# Minibinder variants against a Gemmatimonadota phosphatase

The target was a Gemmatimonadota protein annotated as a DSP-PTPase phosphatase fused to an NAD+ kinase domain. The sequence used may cover only one domain.

Target sequence: MSDAFQALARVPNACRLLPNIVTGGQPSTADLEAFREAGGGIVLDLRDPMEPRPIDEPATAARLDLDYVVIPVAVGTMTDATLERIHGVLRDAGDRPVFVHCGSGSRVGGALLPFLMLEHGLEEEDAIGQAMRVGLRSADLLEWGLGYARRRSG

Starting binder, 94 residues: MKVRVRQVEPDKEGSAEFVRRLRRSGYPNSFREGNTLAFLHEDAKGNFILGFVDPETLEAVAYAVSGKKLTEKELRFLKYYAKFLVKYDRALRQ

In silico complex, binder last:
């Protein structure tokens, strides 16, 4: 199997979070082309529709035959439902390569923190460390992801 | 709101004083992670410094924290972020 992380290694803050899941910030067109050639898969875009868009990512993904999913993470959408949608996409991907990104990786870190705890069994401190390695740099995003995971753990 | 940090030059005399204060009375907002003492210091102007010191060698790394009057949520984030830095920051992983 081609290494999707190597294909995306130039993406800002690129990380292999799980064997099939690569995270990062804003990709270039060339990054997406390399991702497709490496066997990708799904692009899950967490950006706010109102932020700058350096490439036409929907058109690029369509041209490359990548599954493109947009689930915005912003002040008004940091809800449980948003996390349920994001986690659903990751769960439904199975072993297919997934690239999850935003502008820098911070929103990805917040959203995937609870995924690591609830679906991959990471202890809380380890999941937080992985989220920060991914790029989490917002107290609000940390509390969003952590609060969700804690409520679901009981 | 993002908490931003940037690495700054540590103050060797400040690091020695911090270790003495910790030994005497404990420094609020401090903790030990591995062989590193981490602390959050607020200066007289309300600026925050996130400091990391080896108490035996007094070698230190310091980060200026953006913003003033940090909320309780932001302080909790900084505690986690300090643990992350000790674990993953090459300047601290000597």
């Amino acid at each position: 199997m081609s290494d999707a992380f190597q294909a995306l290694a130039r993406v800002p803050n690129a990380c292999r979070l799980l064997p099939n899941i690569v995270t990062g910030g804003q990709p270039s067109t060339a990054d997406l082309e390399a991702f497709r050639e490496a066997g990708g898969g799904i692009v899950l875009d967490l950006r706010d529709p109102m932020e700058p868009r350096p490439i036409d990512e929907p058109a690029t993904a369509a041209r490359l035959d990548l599954d493109y999913v947009v689930i915005p993470v912003a002040v008004g959408t940091m809800t449980d439902a948003t996390l349920e949608r994001i986690h659903g996409v990751l769960r439904d991907a199975g072993d297919r390569p997934v690239f999850v990104h935003c502008g820098s990786g911070s929103r990805v870190g917040g959203a995937l923190l609870p995924f690591l705890m609830l679906e991959h069994g990471l202890e809380e401190e380890d999941a937080i460390g992985q989220a920060m390695r991914v790029g989490l740099r917002s107290a609000d995003l940390l509390e969003w992801g952590l609060g969700y995971a804690r409520r679901r753990s009981g | 709101m993002k908490v931003r940090v940037r690495q700054v030059e540590p103050d060797k005399e400040g690091s020695a004083e911090f270790v003495r204060r910790l030994r005497r009375s404990g420094y609020p907002n401090s903790f030990r992670e591995g062989n590193t003492l981490a602390f959050l210091h607020e200066d007289a102007k309300g600026n925050f410094i996130l400091g990391f010191v080896d108490p035996e060698t007094l070698e230190a790394v310091a980060y200026a924290v953006s913003g003033k009057k940090l909320t309780e949520k932001e302080l909790r984030f900084l505690k986690y972020y300090a643990k992350f830095l000790v674990k993953y920051d090459r300047a601290l992983r000597q």

The target's site comprised a loop from G135 to S138, helical residues on either side between E124 and R150, and nearby N13 and C15. Nothing was measured in a lab: all structures and outcomes were computed predictions. Each round was compared with the best design so far, called the template.

## Round 1: H41V

Binder H41, in strand 3, had no stable target contact. Adding H41V was predicted to tighten binding, and the variant became the template.

V41 only grazed target R137. Binder Y27 gained contacts with target G135, R137 and the M132 backbone, while binder Y81 lost its hydrogen bond to R137. Valine favors strands, so the benefit may have been indirect.

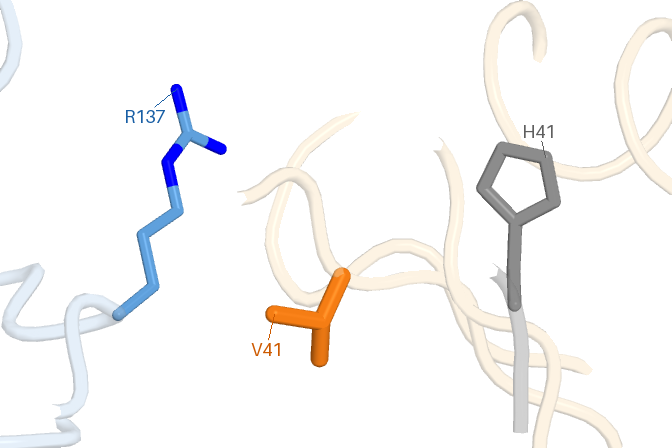
H41V near target R137, with the old binder overlaid on the new pose (old side chain gray, new orange, target blue). These views use one predicted model apiece and draw its polar contacts as dashes; the text counts only contacts that most of the models share.

## Round 2: F84L and K87F

In binder helix 2, F84 lay against target M132 and R133, and K87 formed a salt bridge with target E125. These helix changes weakened predicted binding and were dropped.

L84 kept only M132, and F87 found no steady partner. Losing aromatic coverage, the charge pair or both probably outweighed new backbone hydrogen bonds elsewhere.

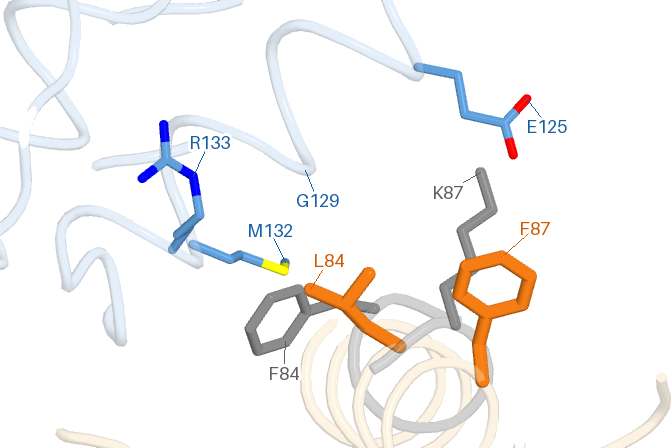
F84L and K87F with target E125, G129, M132 and R133.

## Round 3: N29E and F77Y

Binder loop residue N29 hydrogen-bonded to target R137, while F77, in helix 2, sat among target M132, R137, S138, A139 and L142. The binder with both changes was predicted to underperform the template, which stayed.

E29 formed a salt bridge with R137, and Y77 kept the pocket contacts while hydrogen-bonding to the target's L136 backbone. Stripping water from these polar groups may have cost more than the new bonds returned.

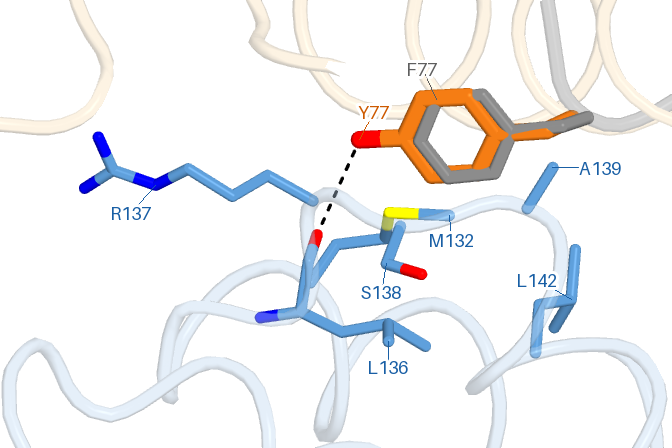
F77Y with target M132, L136 to A139, and L142.

## Round 4: K83N and F84V

On binder helix 2, K83 paired with target E125, and F84 covered target M132 and R133. Adding K83N and F84V was expected to make binding far weaker, so neither was kept.

N83 made no lasting contact, and V84 touched target G129 and M132 but not R133. Binder F77 also lost M132. The shorter side chains plausibly loosened the helix's hold.

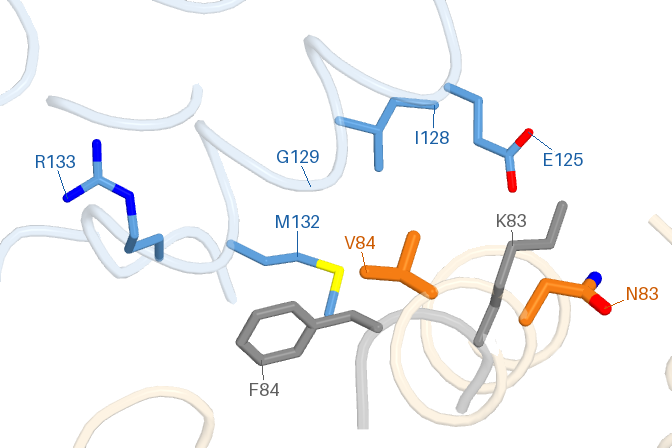
K83N and F84V with target E125, G129, M132 and R133.

## Round 5: F77M, Y80N and K83L

Along binder helix 2, F77 filled its pocket, Y80 touched target I128, M132 and L142, and K83 paired with target E125. This triple change reduced modelled affinity and was set aside.

M77 reached the same residues as phenylalanine, but N80 retained only I128 and L83 merely brushed E125. Reduced packing and the missing salt bridge were both possible causes.

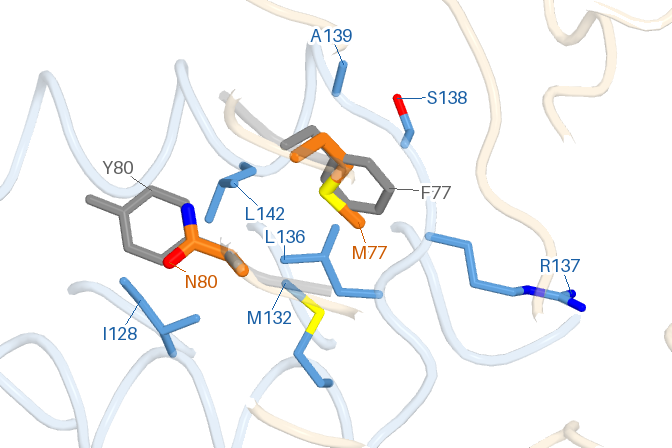
F77M and Y80N with target I128, M132, R137 and L142.

## Round 6: Y27P and Y80R

Binder loop residue Y27 touched target N13, G135 and R137 and hydrogen-bonded to the M132 backbone. Binder Y80 rested on target I128, M132 and L142. The variant was predicted to outbind the template and replaced it.

P27 settled against target N13 and C15, while R80 kept I128 and M132 but approached the like-charged target R150. Binder E42 gained a backbone hydrogen bond with R137, and binder K73 replaced R76 as the partner of target E143. The compact, rigid proline may have seated the loop better.

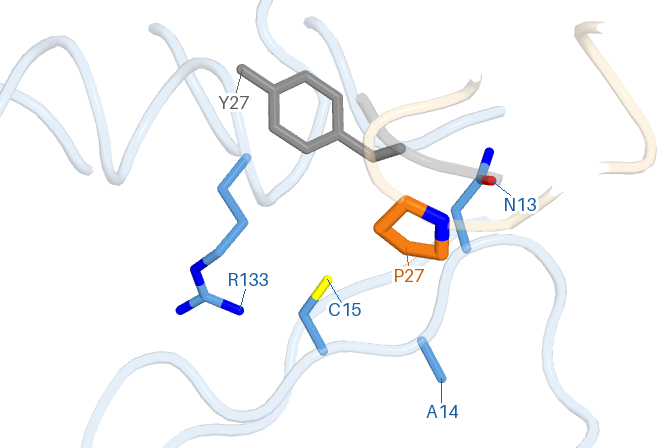
Y27P with target N13, A14, C15 and R133, the old binder overlaid on the new pose.

## Round 7: V41E, E42K and D43Y

In binder strand 3, V41 and D43 lightly touched target R137 and S138 respectively, and E42 held R137 by a backbone hydrogen bond and a salt bridge. Adding these changes was predicted to make binding far weaker, and the template stood.

The variant could not be placed reliably, so its contacts were unknown. Repulsion between K42 and target R137 was one possible cause.

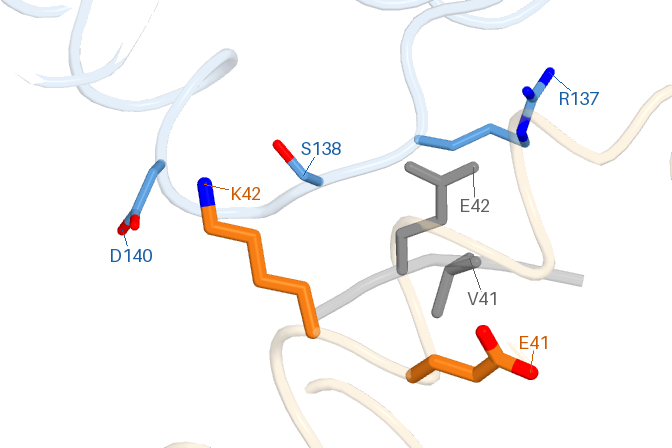
V41E and E42K laid onto the template's pose, with target R137, S138 and D140.

## Round 8: A44S and Y81F

Binder loop residue A44 skimmed target D140, and Y81, in helix 2, leaned on target M132. These conservative changes left predicted binding about as it was and were not adopted.

S44 grazed target V75 and D140, and F81 touched target M132 and R137. The tyrosine hydroxyl therefore seemed dispensable.

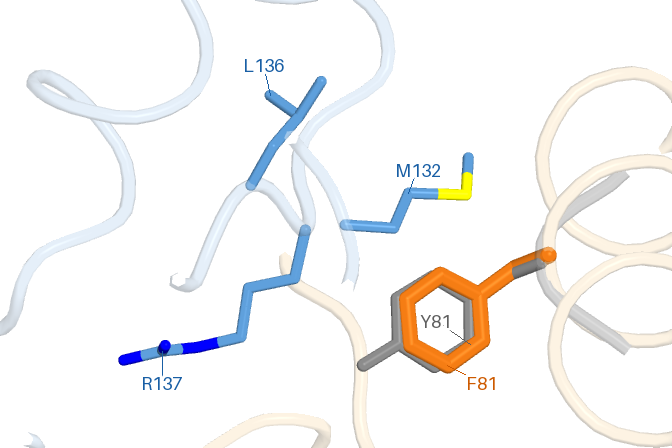
Y81F with target M132, L136 and R137.

## Round 9: E42D, F77W and K87H

Binder E42 held target R137, F77 occupied the pocket beside it, and K87 paired with target E125. The binder with these changes fell far below the template in predicted binding and was discarded.

No dependable pose emerged. Tryptophan may have crowded the pocket, or the other changes may have broken salt bridges.

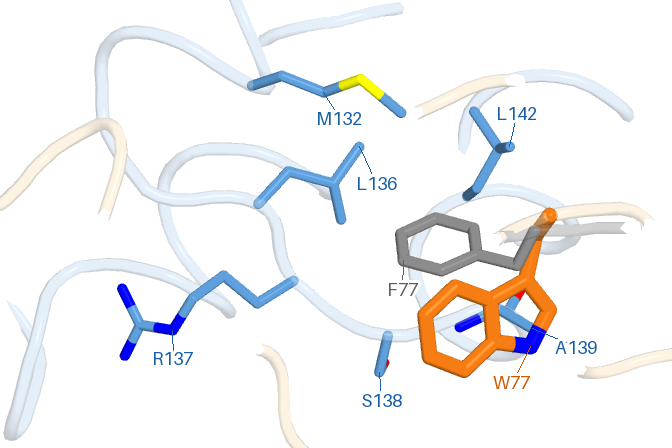
F77W laid onto the template's pose, with target M132, L136 to A139, and L142.

## Round 10: E42D and F77G

Binder E42 and F77 both met target R137, the latter as part of its pocket. Adding E42D and F77G was expected to weaken binding greatly, so the template remained.

Again the binder's placement was uncertain. Glycine would probably empty the pocket and destabilize the helix, though E42D, shared with round 9, could have contributed.

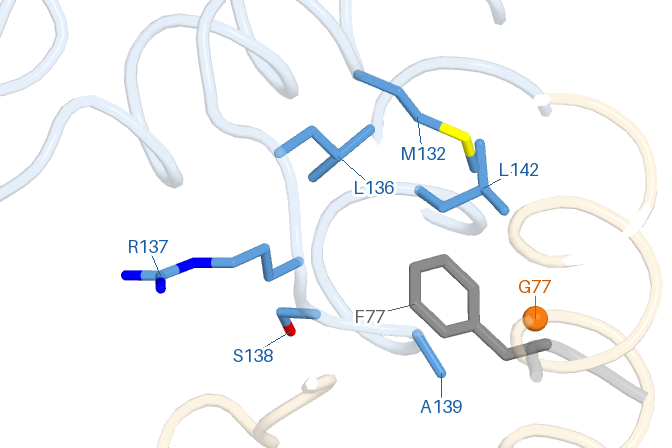
F77G with target M132, L136 to A139, and L142.

## Round 11: F18L, N29F and F31I

Binder F18 in helix 1 and F31 in strand 2 had no persistent target contacts, while N29 hydrogen-bonded to target N13. These nonpolar replacements strengthened predicted binding, and all entered the template.

F29 lay against target N13 and R137, and binder P27 gained target V134. L18 and I31 stayed out of steady contact. The new ring was the simplest explanation, but effects within the binder's fold could not be excluded.

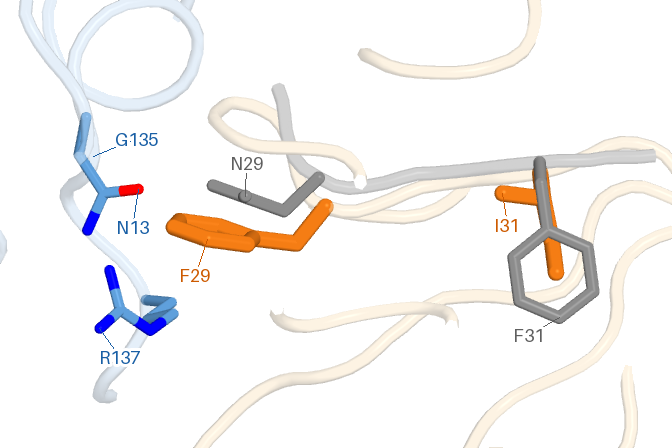
N29F and F31I with target N13, G135 and R137.

## Round 12: P27Y

Binder P27 nestled among target N13, C15, V134 and G135. With tyrosine restored, the binder was predicted to underperform the template by a wide margin, so proline stayed.

Y27 touched only N13. Binder A44 gained target D140, but binder V41 lost target R137 and binder K83 lost its salt bridge. The bulky ring apparently fitted poorly and shifted the wider interface.

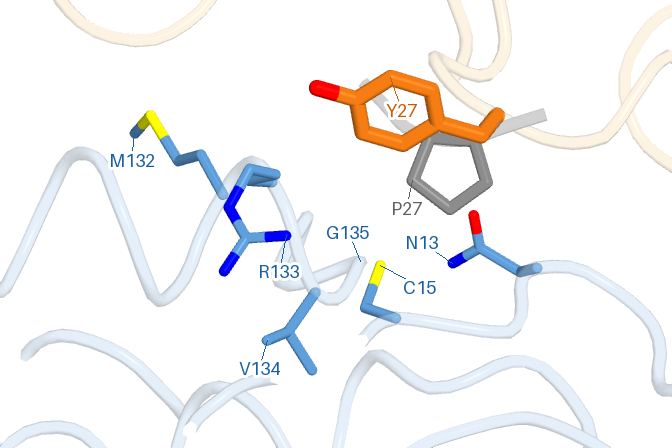
P27Y with target N13, C15 and M132 to G135.

## Round 13: L40Y, E42N and Y81I

In binder strand 3, L40 brushed target R137 and E42 bonded to it, while binder Y81 touched target M132. Adding the three changes was predicted to loosen binding, and none was retained.

Y40 and I81 both packed against R137, and N42 kept the backbone bond without the salt bridge. Binder F77 lost M132. The added packing seemingly failed to offset those losses.

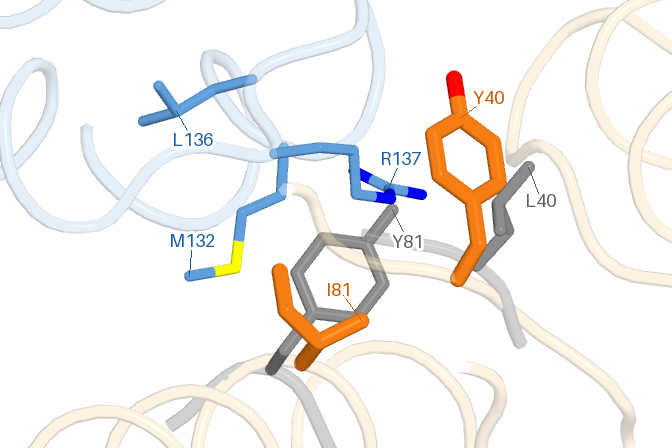
L40Y and Y81I with target M132, L136 and R137.

## Round 14: F77N

Binder F77 still contacted target M132, R137, S138, A139 and L142. This polar replacement sharply weakened computed binding and was dropped.

N77 touched only target A139 and E143, hydrogen-bonding to the latter, and binder R76 and R80 replaced K73 in pairing with E143. A small amide probably could not substitute for a ring buried against nonpolar side chains.

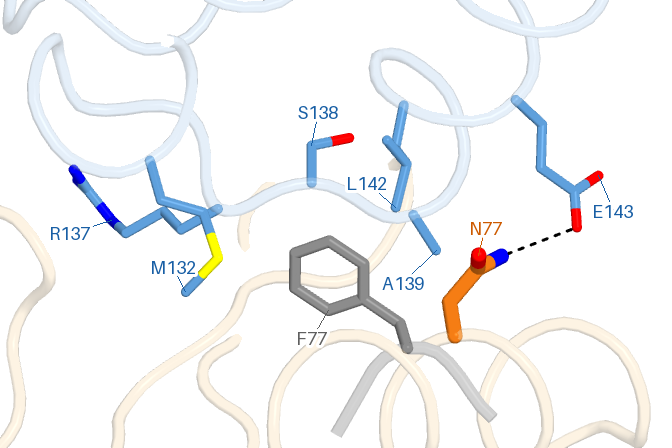
F77N with target M132, R137 to A139, L142 and E143.

## Round 15: Y88D

Binder Y88, in helix 2, rested against target R133. The binder with Y88D trailed the template in predicted affinity and was not kept.

D88 formed a salt bridge with R133, but binder K83 lost its own with target E125, and binder P27 lost target C15. A ring along the arginine may have been worth more than a charge pair.

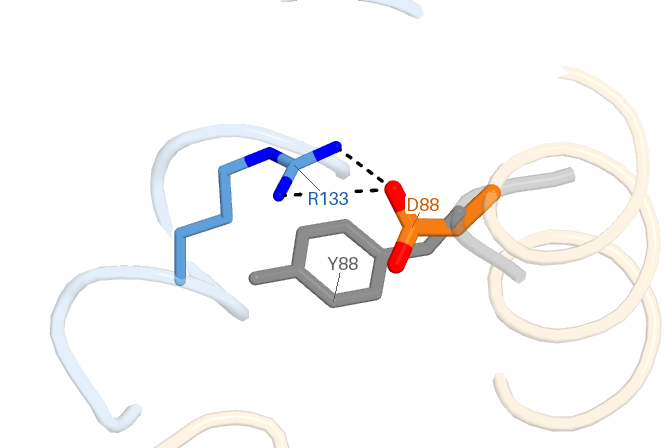
Y88D with target R133.

## Round 16: K12P, F29H and V41T

Binder loop residue K12 had no regular target partner, F29 touched target N13 and R137, and V41 also touched R137. Adding these changes was expected to make binding weaker, and the template was unchanged.

P12 made no steady contact, and T41 kept R137. H29 kept N13 but traded R137 for a hydrogen bond to the target's R133 backbone. Thinner nonpolar cover around R137 was a plausible cause.

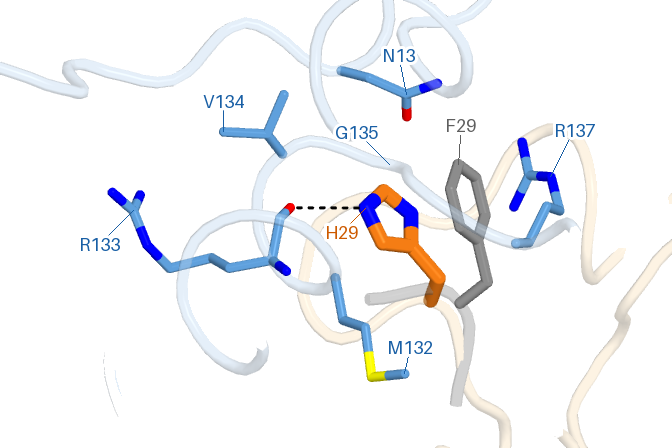
F29H with target N13, M132 to G135, and R137.

## The final design and what the target favors

The best design came from round 11. It carried F18L, Y27P, N29F, F31I, H41V and Y80R, had a confidently modelled interface, and was predicted to bind far better than the start.

Final binder: MKVRVRQVEPDKEGSAELVRRLRRSGPPFSIREGNTLAFLVEDAKGNFILGFVDPETLEAVAYAVSGKKLTEKELRFLKRYAKFLVKYDRALRQ

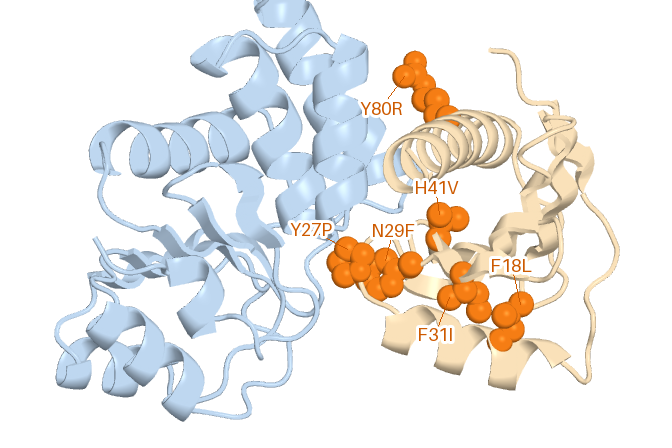
The final complex, with the target pale blue, the binder pale orange and side chains that differ from the start as orange spheres.

The predictions favor phenylalanine at binder position 77, in the pocket between target M132 and L142, and proline at binder position 27, against target N13 and C15. Single changes at either brought large predicted losses. Single changes also support valine over histidine at binder position 41, and tyrosine over aspartate at 88, beside target R133.

Less directly, grouped changes favor surrounding target R137 with binder F29 and E42, the glutamate supplying both a backbone bond and an opposite charge. They also favor aromatic rings at binder positions 81 and 84 over target M132, and lysines at 83 and 87 facing target E125. Binder K73 paired with target D140 and E143 but was never varied, and the contribution of binder R80 was not isolated.

The predictions argue against small or polar residues at binder position 77, tyrosine at 27 and, more tentatively, positive charge at 42. Variants that exchanged close nonpolar packing for a new hydrogen bond or salt bridge generally had weaker predicted binding.